Designing a minibinder for a MoaD/ThiS family protein

The surface covered by the binder is a group of strands, their neighboring loops and a tail ending in two glycines. It belongs to a MoaD/ThiS family protein from Candidatus Yanofskybacteria, and it offers leucine side chains, exposed backbone and polar groups. The binder is a helical protein of 67 residues that approaches mainly through its third helix. All structures and outcomes here are computed, and none has been checked by experiment.

Target sequence: METEKPKDRNPSTKELEHTVTIGGKPEKVSLEPGARLSDLLKKFLKTHPGLNLAGHSILLNSRLINHHEGELKENPILVQPSTVTIAPRLSGG

Starting binder: SKSTKKRIIKKLQKYIGDDPQFQKYIEEMLKSDEDEDEEEFIEIFYAFFYNNNYGITADQLYKILRS

Folding the sequences together gives this model.
């Protein structure tokens, strides 16, 4: 288990540390409780401006998340530290 | 269907062999009552292989599943 402890320097007393992995490289993204998957992805994409989700699959805790050209059709609230996995779409070959 | 999922898993297990991480993932997938179709089920495993550095390409995955 990673040992990310809450940092008292944060105005919110409880942030949830999520992980977004693409290409086998996990990156931690912290958000306030109650944020949605779309909020997580938006924050992640700020540091990955070349990433186009339209050509990728998105998994939340190993569940495939339906989206249309990057627009989420399922946008759950992240009530616990979550893992998001992004991978190129499997395209037949 | 359950028979299709088992067929896919058997082919993947034959290729991967003894790998505790993969076996654990299979067990987690099988506990789920998710009603994925075949394509979604394959996509979930591809993403797992991709992001855990198994070195399995899309082409190899299709070859494994066609065998």
């Amino acid at each position: 288990m990673e040992t990310e402890k809450p940092k008292d320097r944060n105005p919110s007393t409880k942030e949830l540390e999520h992980t977004v992995t693409i290409g086998g490289k996990p990156e931690k993204v912290s958000l306030e409780p109650g944020a949605r998957l779309s909020d997580l992805l938006k924050k992640f994409l700020k540091t990955h401006p070349g990433l186009n989700l339209a050509g990728h699959s998105i998994l939340l805790n190993s569940r495939l998340i339906n989206h249309h050209e990057g627009e989420l059709k399922e946008n759950p609230i992240l009530v616990q530290p979550s893992t998001v996995t992004i991978a190129p779409r499997l395209s037949g070959g | 269907s359950k028979s299709t999922k088992k067929r896919i898993i058997k082919k993947l297990q034959k290729y991967i062999g003894d790998d505790p991480q993969f076996q654990k993932y299979i067990e987690e997938m099988l506990k789920s009552d998710e009603d994925e179709d075949e394509e979604e089920f394959i996509e979930i495993f591809y993403a797992f292989f991709y992001n855990n550095n198994y070195g399995i390409t899309a082409d190899q995955l299709y070859k494994i599943l066609r065998s």

Each variant is made from the current lead, initially the starting binder, and compared with it. Residues belong to the binder unless marked as the target's.

Variant 1. Problem: Tyr50, in helix 3, lies against target Gly23, Ala87 and Pro88, while Asp59, in helix 4, has no regular partner on the target. What follows from Tyr50 to Leu with Asp59 to Asn? Solution: The variant scores below the lead, and its position on the target is uncertain. Leucine may cover the glycine and proline less well than a flat ring, though the pair leaves the cause open.

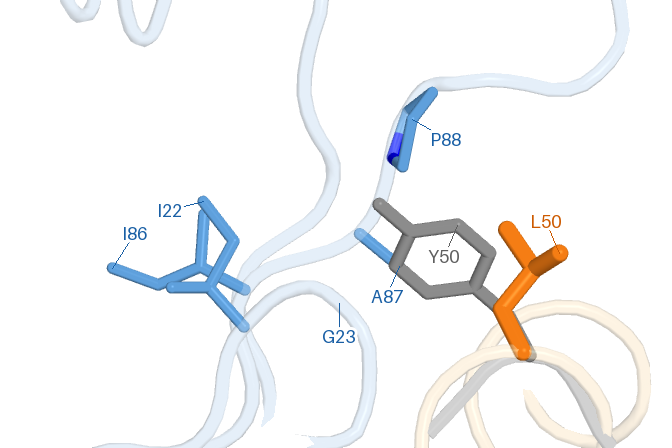
Tyr50 to Leu near target Gly23, Ala87 and Pro88, with the old side chain gray, the new one orange and target residues blue. The close-ups each come from a single predicted structure, whose polar contacts are dashed; the text counts only contacts that most of the models share.

Variant 2. Problem: Asn51, next along helix 3, rests on target Thr21 and Thr85 and hydrogen bonds to the backbone of target Gly23, Gly24 and Ile86. How does Asn51 to Thr fare together with Tyr50 to Ala? Solution: It scores below the lead, with no reliable binding arrangement predicted. Alanine removes the ring and threonine lacks the amide, so either loss could be responsible.

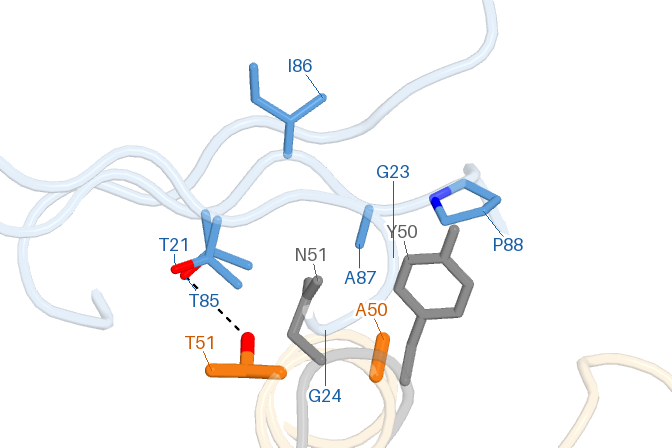
Asn51 to Thr and Tyr50 to Ala, with target Thr21, Gly23, Gly24, Ile86 and Pro88.

Variant 3. Problem: Glu34, in a loop, forms a salt bridge with target Arg63, and Tyr46, in helix 3, leans on target Leu90. What happens with Glu34 to Thr and Tyr46 to Val? Solution: The pair scores below the lead and cannot be placed dependably. Valine is short and, being branched near the backbone, poorly suited to helices. That may matter, but its effect cannot be separated from the change in the loop.

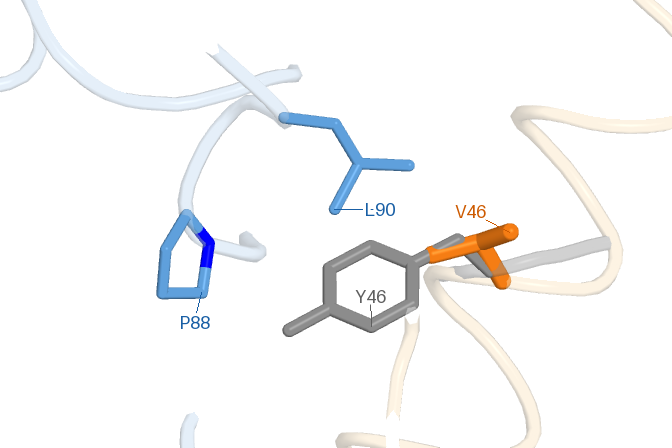
Tyr46 to Val beside target Pro88 and Leu90.

Variant 4. Problem: Asn53, in the loop after helix 3, only grazes target Gly23 and Gly24. What does Asn53 to His do? Solution: This variant scores about level with the lead and is not kept. Histidine grazes the same glycines, which suggests that the position is too peripheral for its ring to add much.

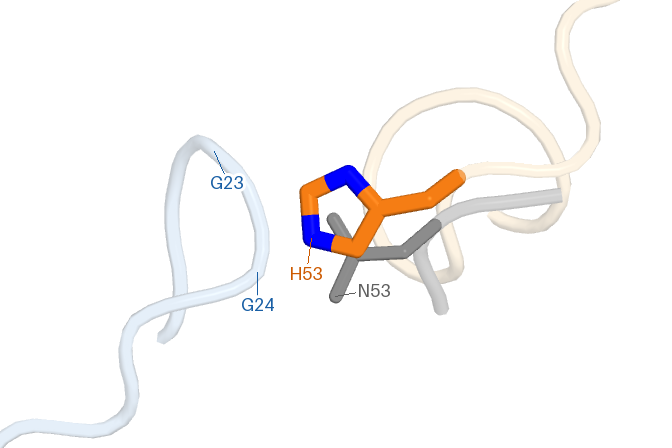
Asn53 to His near target Gly23 and Gly24.

Variant 5. Problem: Glu43, in helix 3, touches target Ser57, Leu64 and Leu90 and hydrogen bonds to the backbone of that last leucine. How does Glu43 to Arg compare? Solution: Arginine scores below the lead, leaving the modelled complex in doubt. Its long side chain may crowd the site, and its positive charge may sit badly near target Arg89.

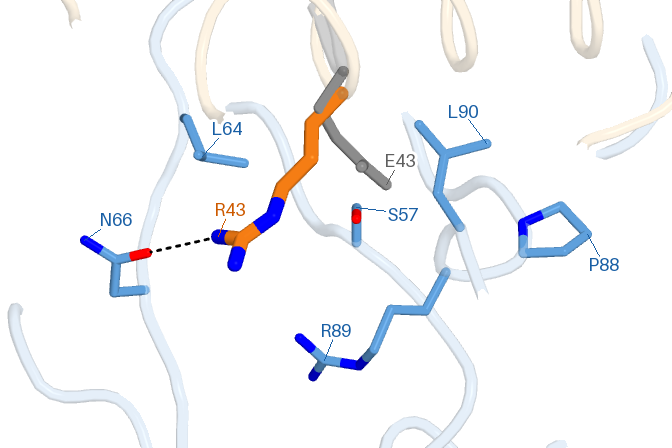
Glu43 to Arg among target Ser57, Leu64, Arg89 and Leu90.

Variant 6. Problem: Tyr50 presents a ring tipped with a hydroxyl to target Gly23, Ala87 and Pro88. What is the effect of Tyr50 to Phe? Solution: The two score about the same, so tyrosine stays. Phenylalanine covers the same residues, and Asn51 gains a backbone-to-backbone hydrogen bond with target Gly24. The hydroxyl appears dispensable when the ring remains.

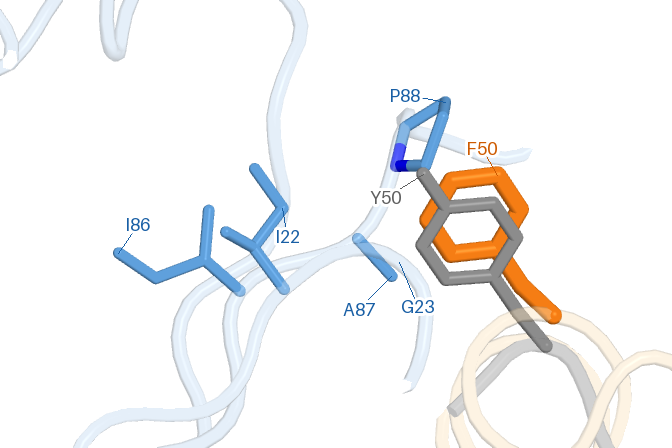
Tyr50 to Phe against target Gly23, Ala87 and Pro88.

Variant 7. Problem: Glu43 combines packing with a hydrogen bond to the backbone of target Leu90, and Ala58, in helix 4, brushes target Leu90 and Gly93. Where do Glu43 to Leu and Ala58 to Ser leave the design? Solution: Together they score below the lead, and no convincing placement emerges. Leucine might suit the neighboring target leucines, but its side chain cannot hydrogen bond. This is a plausible cost, although the serine could also contribute.

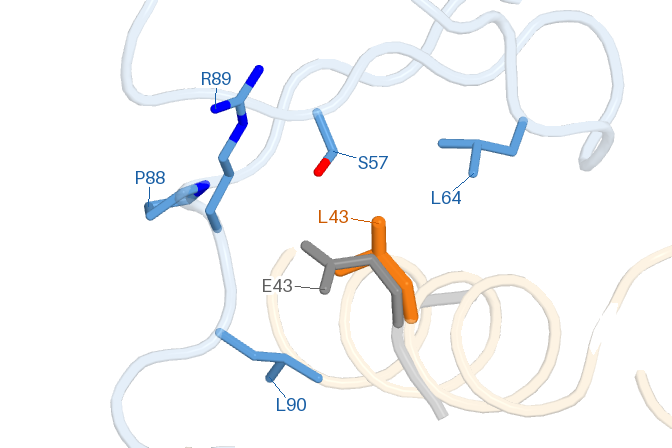
Glu43 to Leu among target Ser57, Leu64 and Leu90.

Variant 8. Problem: Glu36, in the loop before helix 3, makes no consistent contact with the target. What comes of Glu36 to Tyr? Solution: The variant scores far above the starting binder and becomes the current lead. Tyr36 packs against target Leu64 and hydrogen bonds to its backbone, while Glu43 loses touch with target Ser57 and Ala47 with target Leu59. Tyrosine probably gives the loop an anchor, since it can cover a nonpolar side chain and meet a polar backbone group at once.

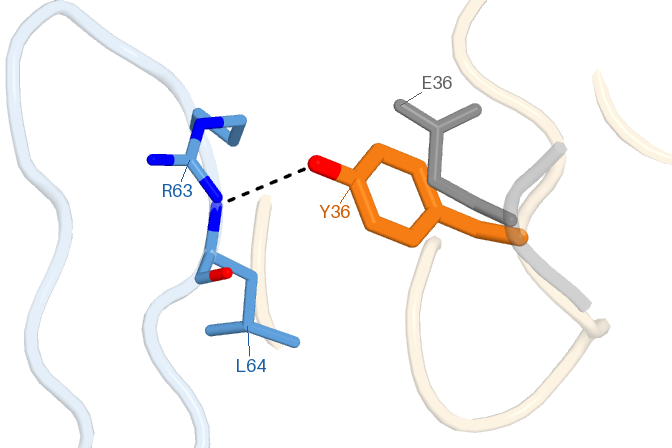
Glu36 to Tyr beside target Arg63 and Leu64.

Variant 9. Problem: In the new lead, Tyr50 touches target Ile22 as well as Gly23, Ala87 and Pro88. How does Tyr50 to Leu fare alone? Solution: It scores far below the lead, and the binder no longer has a well-defined position. Since phenylalanine was tolerated earlier, being hydrophobic seems insufficient here. The shallow glycine and proline surface likely needs the broad face of an aromatic ring.

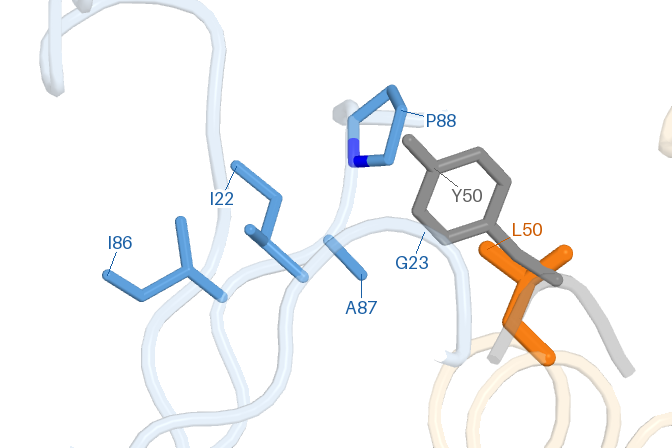
Tyr50 to Leu near target Ile22, Gly23, Ala87 and Pro88.

Variant 10. Problem: Tyr62, in helix 4, rests against target Leu90. What does Tyr62 to Leu change? Solution: The variant scores roughly level with the lead and is set aside. Leu62 has no lasting contact with the target, so the packing of this ring apparently contributes little in this design.

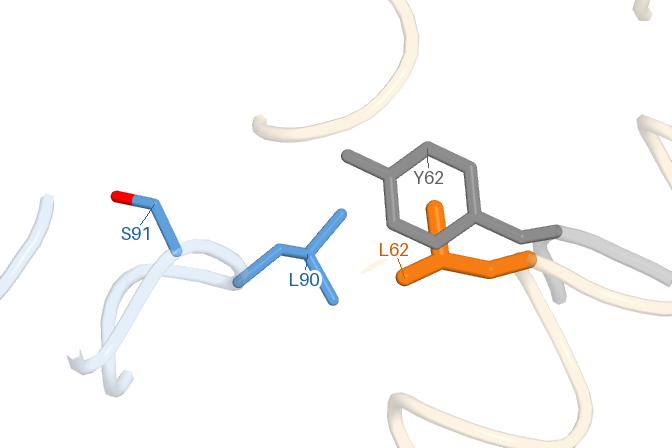
Tyr62 to Leu near target Leu90 and Ser91.

Variant 11. Problem: Leu61, also in helix 4, only just reaches target Leu90. How does Leu61 to Phe turn out? Solution: It scores on a par with the lead, which keeps its leucine. The larger ring does pack against target Leu90, but an added contact need not improve the interface as a whole.

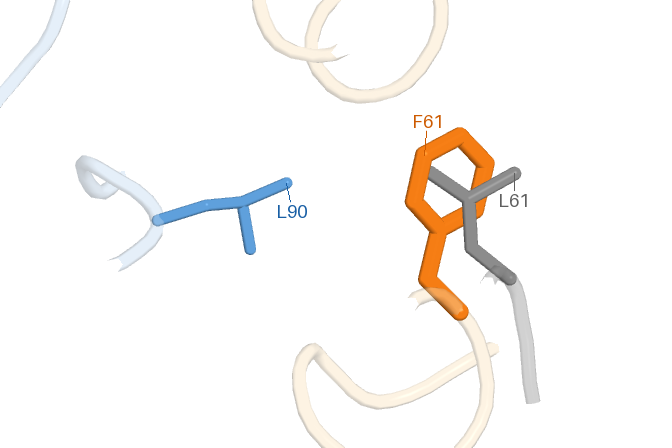
Leu61 to Phe beside target Leu90.

Variant 12. Problem: Glu43 now packs against target Leu90 and hydrogen bonds to its backbone. What happens with Glu43 to Gln? Solution: Glutamine scores above the lead and is carried forward. It retains those contacts, packs against target Ser57, and adds hydrogen bonds to that serine and to the backbone of target Pro88; Tyr62 also reaches target Gly93. The likely reason is that an amide keeps glutamate's length while both donating and accepting hydrogen bonds. A carboxylate cannot donate to a backbone carbonyl, leucine offers no polar group, and arginine is longer and charged.

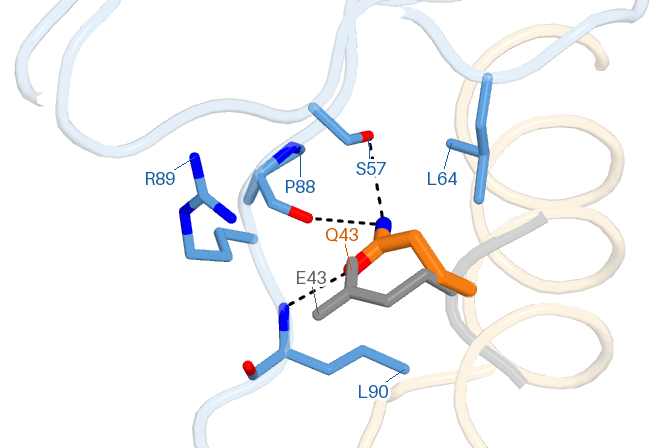
Glu43 to Gln among target Ser57, Pro88 and Leu90.

Variant 13. Problem: Lys31, in helix 2, has no steady partner on the target, and Glu34 now simply lies against target Arg63. What results from Lys31 to Ala with Glu34 to Leu? Solution: Scoring above the lead, this variant takes its place with both substitutions. Ala31 stays clear of the target, Leu34 settles against target Ser62, and Ala47 regains target Leu59. A nonpolar loop residue may help seat this edge, or alanine may steady helix 2, and neither can be credited alone.

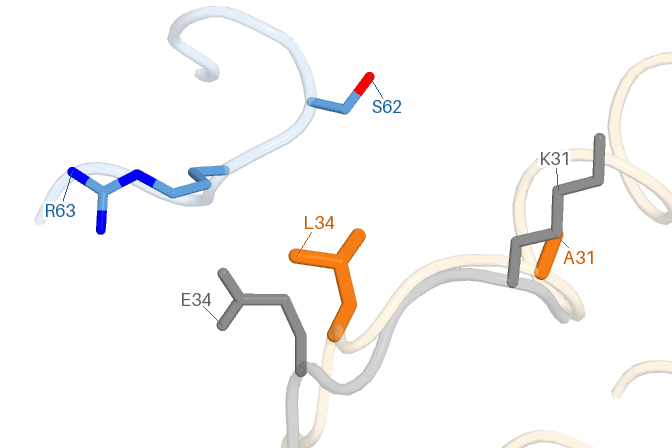
Glu34 to Leu and Lys31 to Ala, with target Ser62 and Arg63.

Variant 14. Problem: Ile42, in helix 3, makes only glancing contact with target Leu90. What is the result of Ile42 to Ala? Solution: The variant scores about even with the lead and is not adopted. Alanine also skims target Leu90, suggesting that bulk here does little for the interface.

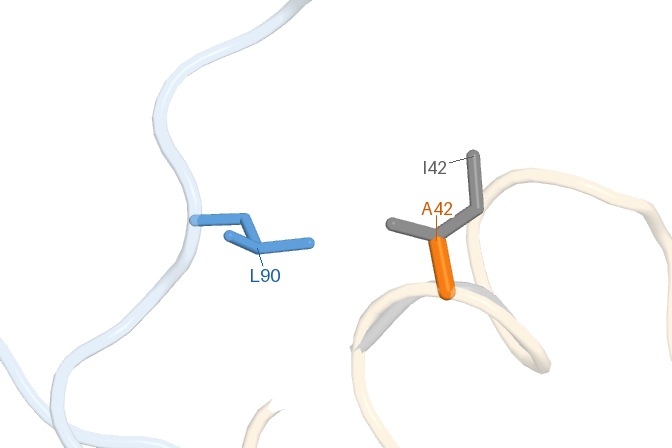
Ile42 to Ala near target Leu90.

Variant 15. Problem: Tyr25, in helix 2, makes no persistent target contact, and Ile42 still skims target Leu90. How does Tyr25 to Arg combine with Ile42 to Ala? Solution: The combination scores below the lead. Arg25 hydrogen bonds to target Ser62, Ala42 remains marginal and Leu61 packs against target Leu90, but Tyr36 stops packing against target Leu64. Because the alanine alone made little difference, suspicion falls on the arginine, which may disturb the Tyr36 loop.

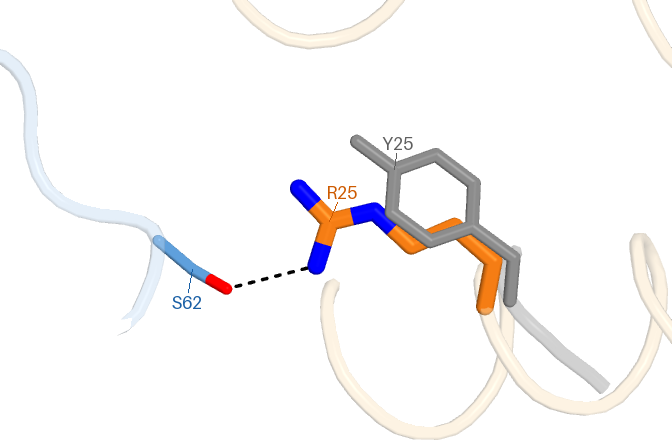
Tyr25 to Arg beside target Ser62.

Variant 16. Problem: Leu61 still brushes target Leu90, in a lead that now carries Ala31, Leu34 and Gln43. What does Leu61 to Phe do in this setting? Solution: This time it scores far below the lead. Phe61 packs against target Leu90 just as before, so the contacts do not explain the drop. A substitution tolerated in one design may be costly in a close relative.

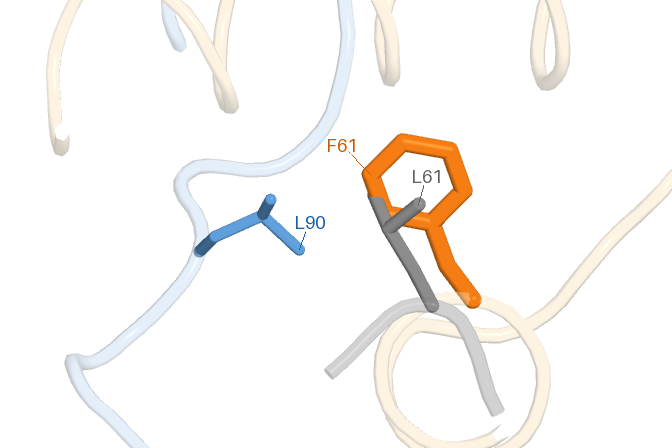
Leu61 to Phe with target Leu90.

Variant 17. Problem: Glu39, in helix 3, grazes target Gly92. Asn51 packs against target Thr21 and Ile22 and hydrogen bonds to the backbone of target Gly23, Gly24 and Ile86. What follows from Glu39 to Gln with Asn51 to Asp? Solution: The pair scores far below the lead. Gln39 merely brushes target Leu90. Asp51 touches target Thr21 and Thr85 and still bonds to target Gly24, but the bonds to target Gly23 and Ile86 disappear. Trading the amide's donor group for a negative charge is the likelier cause, though it is not tested alone.

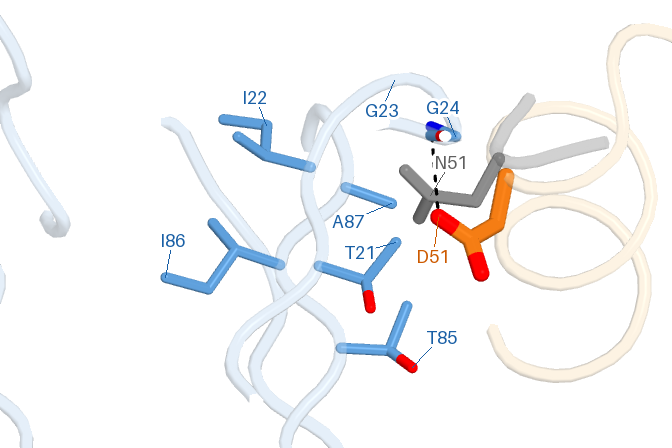
Asn51 to Asp among target Thr21, Gly23, Gly24, Thr85 and Ile86.

Variant 18. Problem: Ile44, in helix 3, packs against target Leu59 and Leu64. How does Ile44 to Tyr compare? Solution: Tyrosine scores far below the lead. It keeps target Leu59 but trades target Leu64 for Ser62, and Ala47 loses target Leu59. Meanwhile Tyr36 bonds to the backbone of target Ser62, Ile42 packs against target Leu90, and Gln43 touches target Leu64. This reshuffling suggests that the ring is too large for the space and shifts the helix.

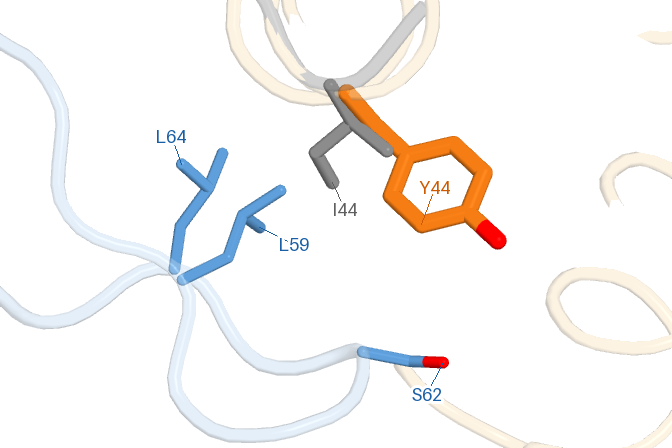
Ile44 to Tyr among target Leu59, Ser62 and Leu64.

Variant 19. Problem: Tyr25 remains without a regular partner on the target. What does Tyr25 to Arg do by itself? Solution: It scores below the lead, so the arginine is enough to cause a decline without Ala42. The hydrogen bond to target Ser62 forms again, but this time no loss of Tyr36 packing appears, and the contacts leave the result unexplained. Tyr25 may support the binder's own fold, or a positive charge may be unwelcome near target Arg63.

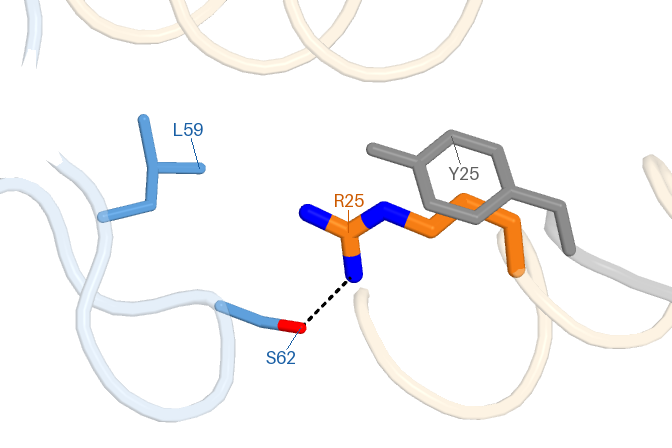
Tyr25 to Arg near target Leu59 and Ser62.

The best design overall is variant 13, which carries Lys31 to Ala, Glu34 to Leu, Glu36 to Tyr and Glu43 to Gln. It scores far above the starting binder, and its interface is predicted with confidence.

Final binder: SKSTKKRIIKKLQKYIGDDPQFQKYIEEMLASDLDYDEEEFIQIFYAFFYNNNYGITADQLYKILRS

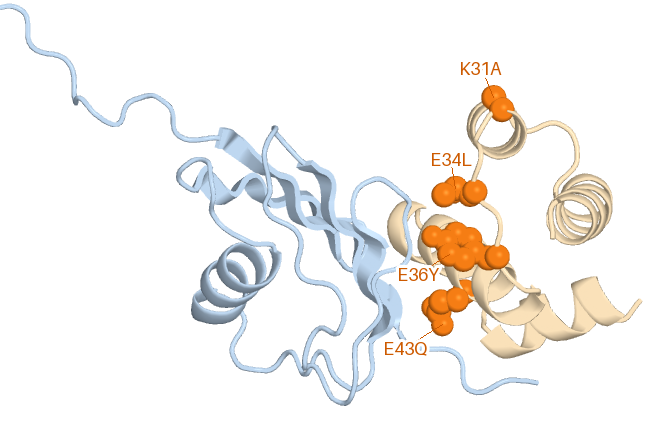
The whole final complex, with the target pale blue, the binder pale orange and the side chains that differ from the start as orange spheres.

The predictions favor a binder that lays helix 3 across the target's strands and pairs nonpolar packing with hydrogen bonds to exposed backbone. Position 50 needs an aromatic ring, tyrosine or phenylalanine, over target Gly23, Ala87 and Pro88. Position 43 does best with glutamine, whose amide meets target Ser57 and the backbone of target Pro88 and Leu90. Asparagine appears to serve a similar role at position 51, beside target Gly23, Gly24 and Ile86, although it is only ever replaced in paired substitutions.

Around target Leu59 and Leu64, the predictions favor a compact isoleucine at position 44 and, in the preceding loop, tyrosine at position 36, the source of the largest gain. Leu34 and Ala31 are favored as a pair. Glu40, Tyr46 and Ala47 complete the helix's contact face, while positions 42, 53 and 62 each tolerate the replacement tried.

The predictions argue against leucine at position 50, arginine at 25 or 43, tyrosine at 44 and, in the final design, phenylalanine at 61. Extra bulk or a new hydrogen bond is no guarantee of a gain, and side chains sized to their sites that supply the polar groups the target's backbone needs are the safer choice.